The binder covers a mostly helical surface on its target, a YciI family protein. Arginines and glutamates lie here beside nonpolar alanine, leucine and valine side chains, and a neighboring loop adds an aspartate.

Target sequence: MFLILLDYVAPAAEIDRHVEAHRRHLAEQYAAGRLLLSGPQVPREGGVIIACVRAREEVEAVMLRDPFVVADVVRYRVIEFVARASHPALGSFIEAPTV

The starting design is a minibinder of 94 residues: QSLEEIIDEIERELEAQDRIPPDQRAELMRAIADYRRVLRSGRASPEEYDDAFETVIEAGAKIVSTLGEAAEPLAALLRKLVRQENKEAERRAQ

Predicted complex (target, then binder):
């Protein structure tokens, strides 16, 4: 699994110009089964995306098409992690943890 | 700047960066050649444009994943290509 941390590097007004396109991009990725959860940080300094893909290159392909990344209004970091435990409702979206 | 001019810059970066694994370089070069063919056809469907472009992005993403920060010049060119393709896709839909 992958945690994607977005940091805003532009003023809020500039970020807001791309929010609708960013949300459409994420909707496409959710429909393709690549994303589990996403949303803005609190305080609103960036975003968080949790991807349920198998390889880091799949994350990079998603991010290269993200309107925030394309417009250079964010920087992002990709953290791979093992889904050791999850809420039971999420079980079908998450690979079984290894002991 | 035109899509073909950005593609030319990507090809030059692929030649200049010696750390790219040969199979990943070849894959992106093939994807670019196919995308250029689609662009020049003048009759490609929206699906044909999307499929060819997605193949370029997927091949590029492998290199970015492999090289990390060393791929930043390539990643910047790929983002520029996405920006220009979005503009061209909107024009084709009108």

Its helix 3 lies along the target from Glu57 to Arg65, while helix 4 meets target Leu64, Val69, Val70 and Asp72. All structures and binding effects here are computed, not measured. Each variant is compared with the parent sequence, meaning the best design up to that point.

## Variant 1: A61V

Binder Ala61, in helix 3, rests against Glu60 and the target's own Ala61. In predicted binding, the A61V variant is severely impaired. It cannot be placed on the target with confidence, so its contacts are unknown. Valine branches close to the backbone and may need more room than this site offers.

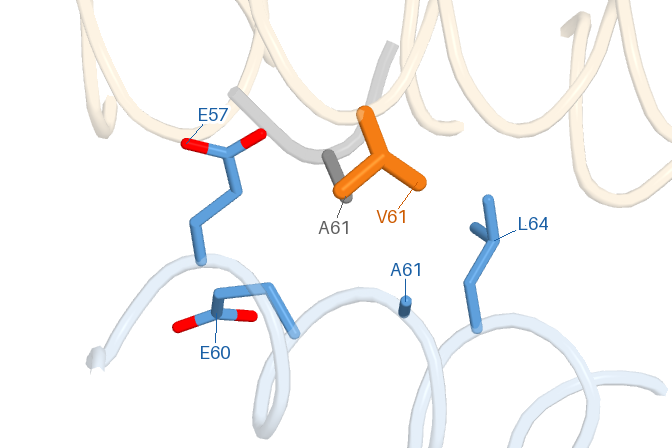
A61V beside target Glu57, Glu60, Ala61 and Leu64, with the old side chain gray, the new one orange and target residues blue. Dashes in these pictures mark polar contacts in a single prediction; the text counts only contacts that most of the models share.

## Variant 2: A61N

A61N replaces the same methyl group, facing target Glu60 and Ala61, with a polar amide side chain. This binder is predicted to hold the target far more loosely, and again no reliable arrangement emerges. Asparagine and valine differ in polarity but are both larger than alanine, which suggests size as the shared problem.

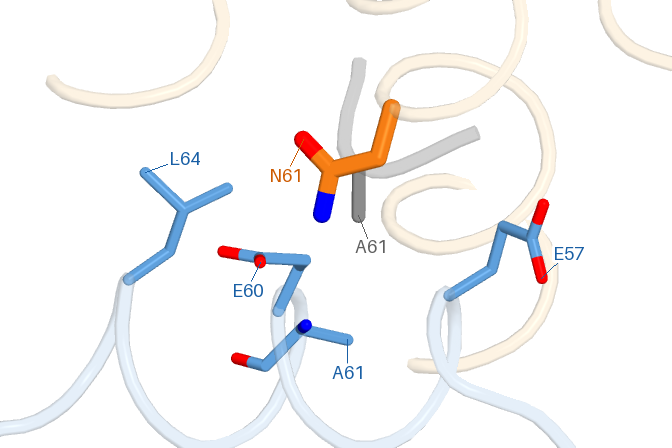
A61N with target Glu57, Glu60, Ala61 and Leu64.

## Variant 3: S65E

Further along helix 3, binder Ser65 touches target Glu57. With S65E, the computed affinity falls sharply, and the binder's placement becomes uncertain. A longer, negatively charged side chain could be crowded here, or repelled by target Glu57 and Glu60.

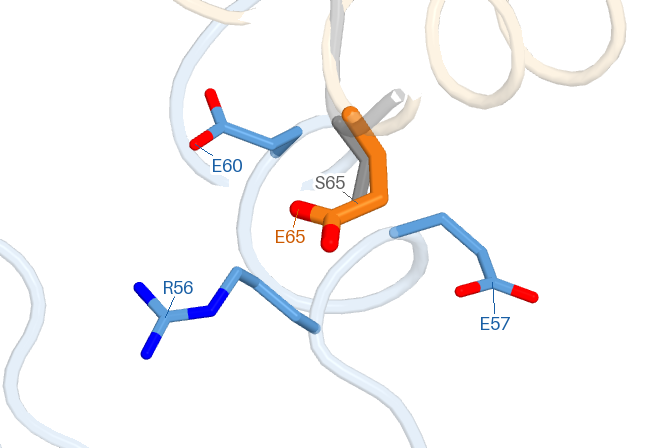
S65E near target Arg56, Glu57 and Glu60.

## Variant 4: A75M

Binder Ala75, in helix 4, only grazes target Leu64. The A75M variant is predicted to bind about as well as the parent sequence and is not kept. Methionine reaches across to both Leu64 and Tyr76 of the target, but the cost of ordering its flexible chain may offset the added contact.

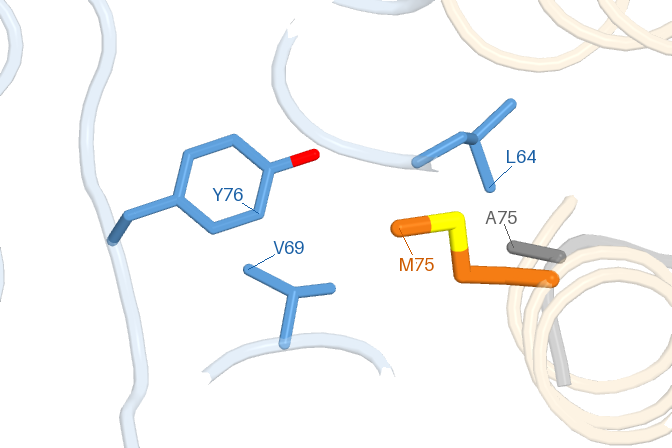
A75M with target Leu64, Val69 and Tyr76.

## Variant 5: V82L

Binder Val82, in helix 4, makes a nonpolar contact with target Val70. V82L is expected to weaken the complex greatly, and it leaves no dependable model of the bound state. Leucine is also hydrophobic, so its extra length and different branching are the likelier cause.

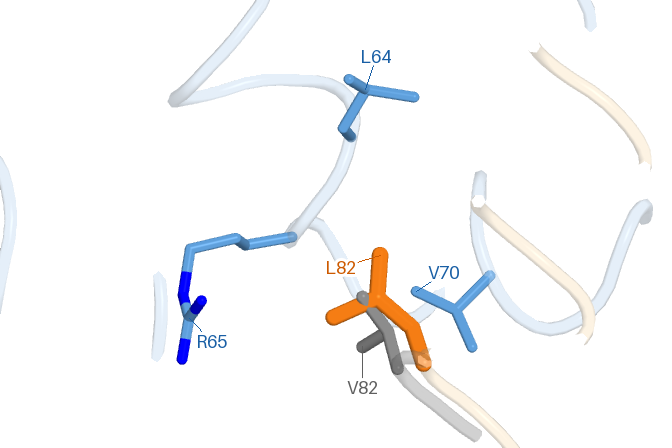
V82L near target Leu64, Arg65 and Val70.

## Variant 6: K62E

K62E reverses the charge of binder Lys62, which lies against target Glu57 from helix 3. Predicted binding is essentially unchanged, and lysine stays. The new glutamate scarcely reaches Glu57, suggesting that neither this contact nor the opposite charge contributes much.

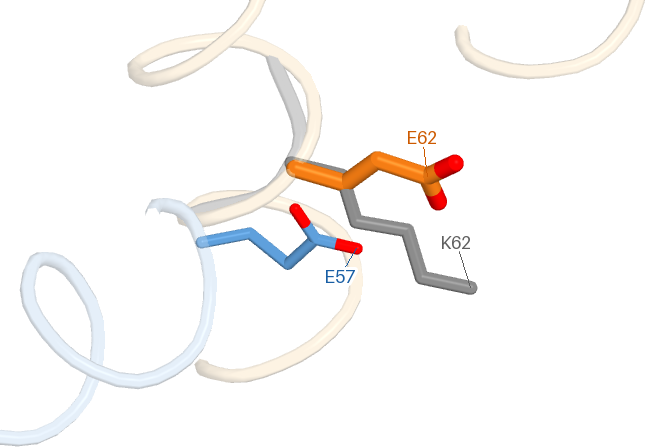
K62E beside target Glu57.

## Variant 7: F53Y

Binder Phe53, in helix 3, leans on target Arg65, and F53Y adds a hydroxyl to its ring. The modelled binder now holds the target more loosely. With no trustworthy placement to inspect, one can only suppose that the enlarged ring fits poorly.

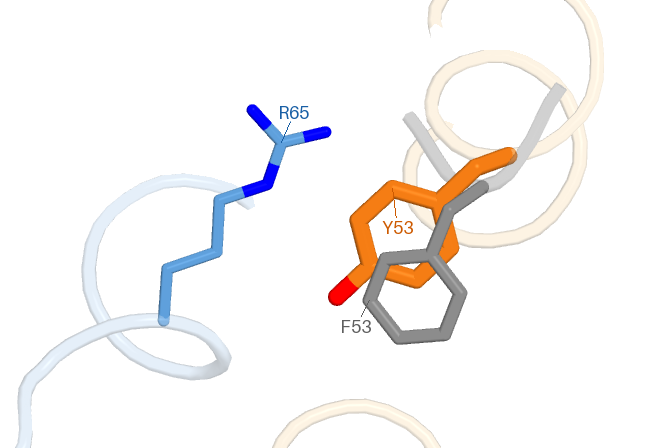
F53Y beside target Arg65.

## Variant 8: K87R

Binder Lys87, in helix 4, has no consistent contact with the target. With K87R, the predicted affinity stays about where it was, and the substitution is set aside. Arginine preserves the charge and likewise finds no lasting partner.

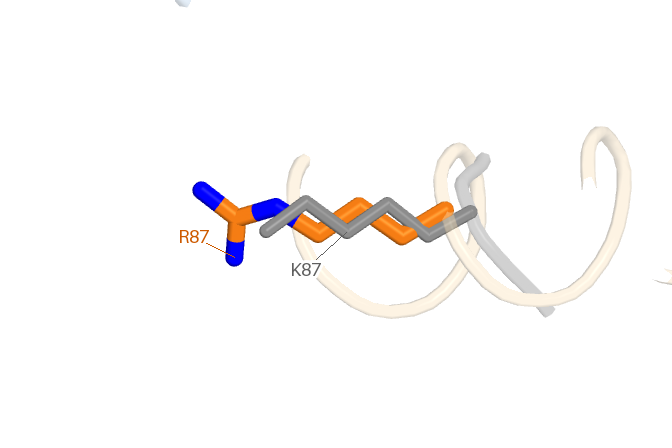
K87R, with no target residue close enough to show.

## Variant 9: F53L

F53L exchanges the binder's aromatic ring next to target Arg65 for a smaller aliphatic side chain. The variant is predicted to bind far better and becomes the parent sequence. Leu53 itself only brushes Arg65, but binder Asp50 gains a salt bridge to that arginine. A plausible reading is that a ring, whether phenylalanine or tyrosine, obstructs this charge pair, whereas leucine leaves room for it. A substitution may thus help through a neighbor even as its own contact shrinks.

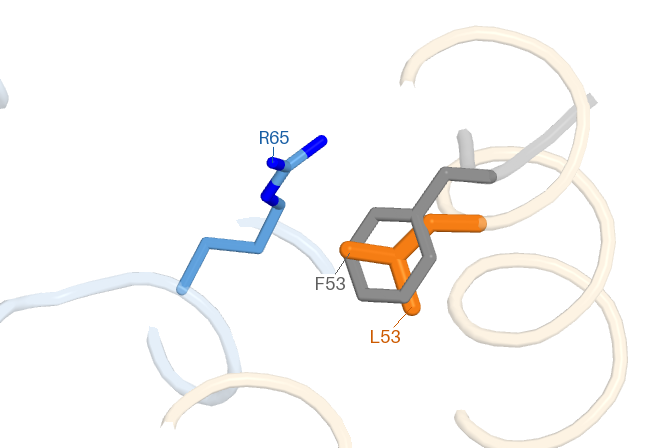
F53L beside target Arg65.

## Variant 10: R79V

Binder Arg79, in helix 4, lies against target Val69 and forms a salt bridge with Asp72 in the target's loop. R79V is expected to weaken the complex, so arginine is retained. Valine touches both target Val69 and Val70 but cannot pair with Asp72, and a salt bridge that binder Arg83 makes to Asp72 in the parent sequence also disappears. The added nonpolar contact apparently does not repay these losses.

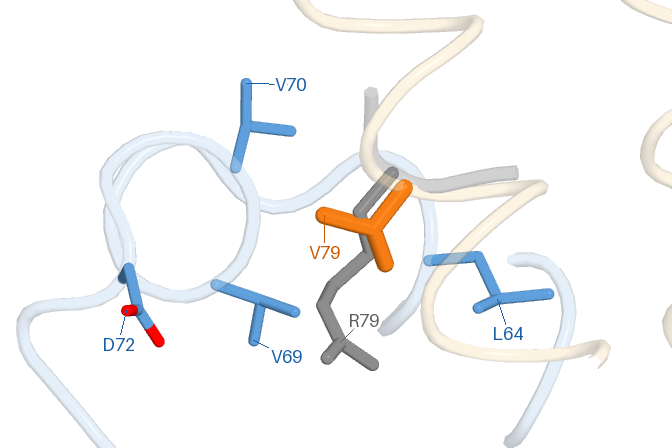
R79V with target Leu64, Val69, Val70 and Asp72.

## Variant 11: S65A

In the parent sequence, binder Ser65 now contacts target Arg56 as well as Glu57, and S65A removes its hydroxyl. Predicted binding improves, and S65A is carried forward with F53L. Alanine touches the same residues, so contacts alone do not explain the gain. It favors helices more than serine does and may steady helix 3, without the bulk or charge of the glutamate tried earlier.

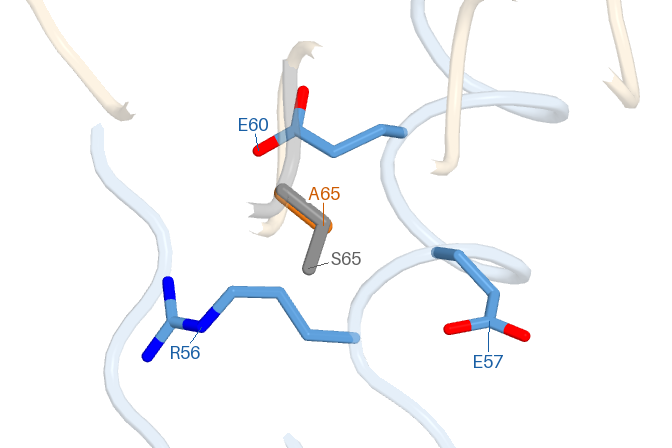
S65A near target Arg56, Glu57 and Glu60.

## Variant 12: L39V

L39V shortens a side chain in binder helix 2 that makes no regular contact with the target. The binder is expected to hold the target much as the parent sequence does, and leucine remains. Valine also stays out of the interface, which probably accounts for the neutral result.

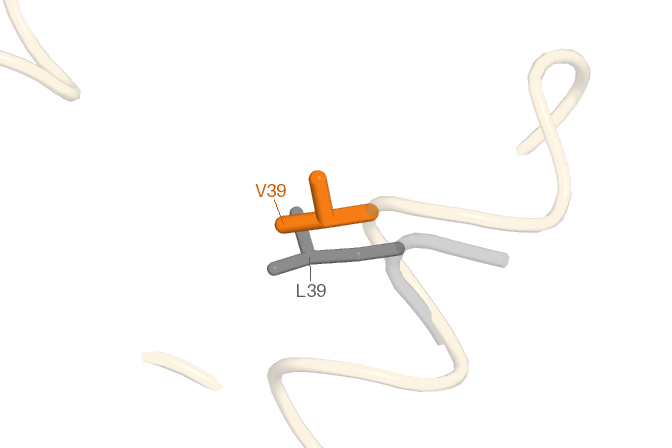
L39V, with no target residue near enough to draw.

## Variant 13: L78W

Binder Leu78, in helix 4, nestles against target Leu64. With L78W, the computed affinity falls steeply. Although tryptophan is larger, it makes only glancing contact with Leu64. Its broad, rigid ring probably cannot settle into the space that leucine occupies.

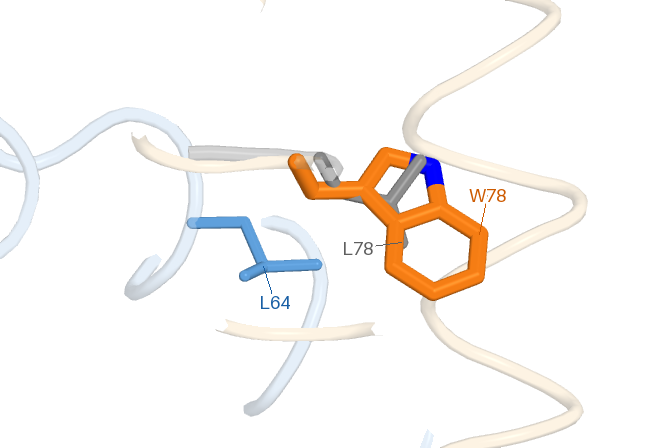
L78W beside target Leu64.

## Variant 14: M29F

Binder Met29, in helix 2, lacks a stable partner on the target. The M29F variant is predicted to bind about equally well and is not adopted. Phenylalanine gains no such partner either, so the interface presumably feels little of the change.

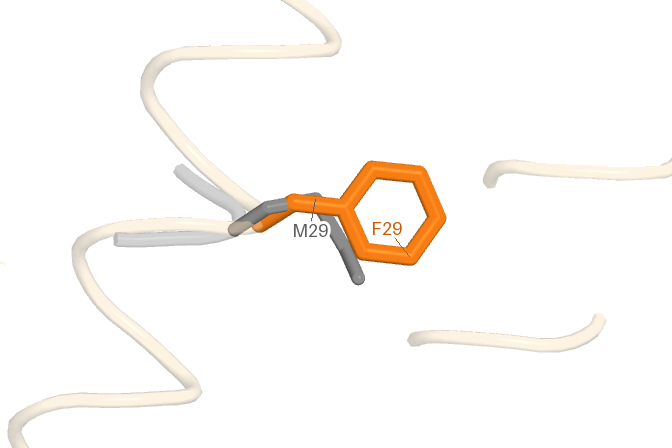
M29F, with no target residue in range.

## Variant 15: K62L

K62L replaces the binder lysine next to target Glu57 with a nonpolar residue. It is expected to leave the strength of the complex about unchanged, and the parent sequence stands. Leucine maintains the contact with Glu57. Since positive, negative and neutral side chains perform alike, charge seems to matter little at this position.

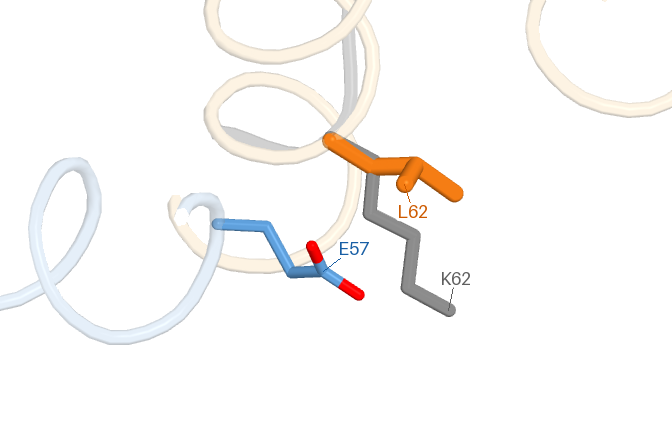
K62L beside target Glu57.

## Variant 16: E54Q

Binder Glu54, in helix 3, forms a salt bridge with target Arg65, and E54Q turns its carboxylate into a neutral amide. Predicted binding improves, and the substitution is kept. Gln54 hydrogen-bonds to Arg65, and binder Leu53 now rests more fully against that arginine. With binder Asp50 already supplying a countercharge, a second acid may be unnecessary, and an amide generally costs less to draw out of water.

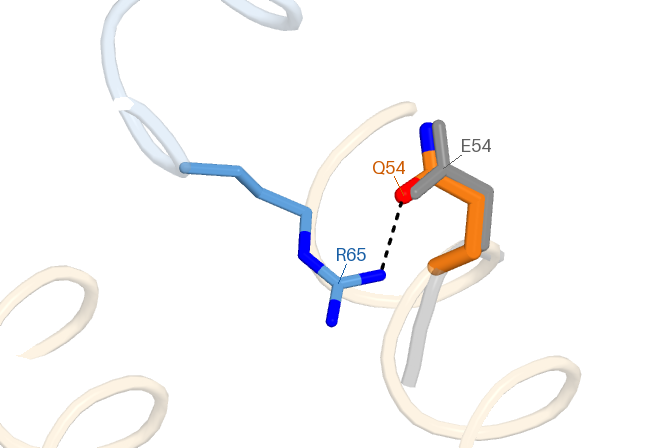
E54Q beside target Arg65.

## The resulting design

The best design is F53L+E54Q+S65A, predicted to bind far better than the starting design.

Its sequence: QSLEEIIDEIERELEAQDRIPPDQRAELMRAIADYRRVLRSGRASPEEYDDALQTVIEAGAKIVATLGEAAEPLAALLRKLVRQENKEAERRAQ

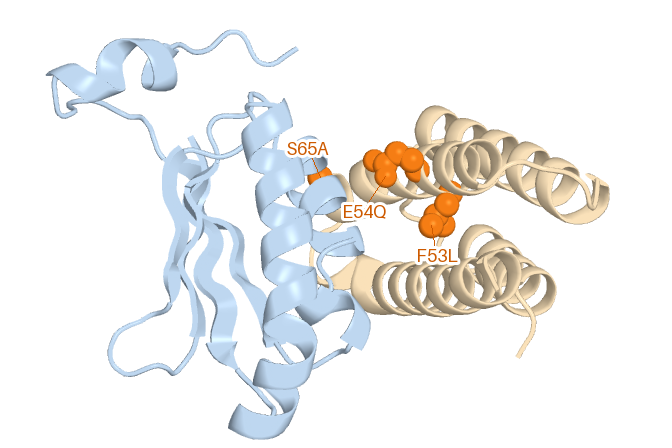
The whole final complex, with the target pale blue, the binder pale orange and the side chains of F53L+E54Q+S65A as orange spheres.

The predictions favor a binder whose helix 3 surrounds target Arg65 with an acid at position 50, leucine rather than an aromatic ring at 53, and a neutral amide at 54. Facing target Arg56 to Ala61, they favor alanine at binder positions 61 and 65, where every larger replacement tried fares much worse. Binder Ile57 and Val64 also line this interface, though neither is varied.

On helix 4, the predictions favor Leu78 against target Leu64, Val82 against target Val70, and Arg79, accompanied by Arg83, pairing with target Asp72. The changes to avoid are added bulk at binder positions 61, 78 and 82, glutamate at 65, and trading the charge at 79 for a small hydrophobe. The substitutions tried at binder positions 29, 39, 62, 75 and 87 make little predicted difference.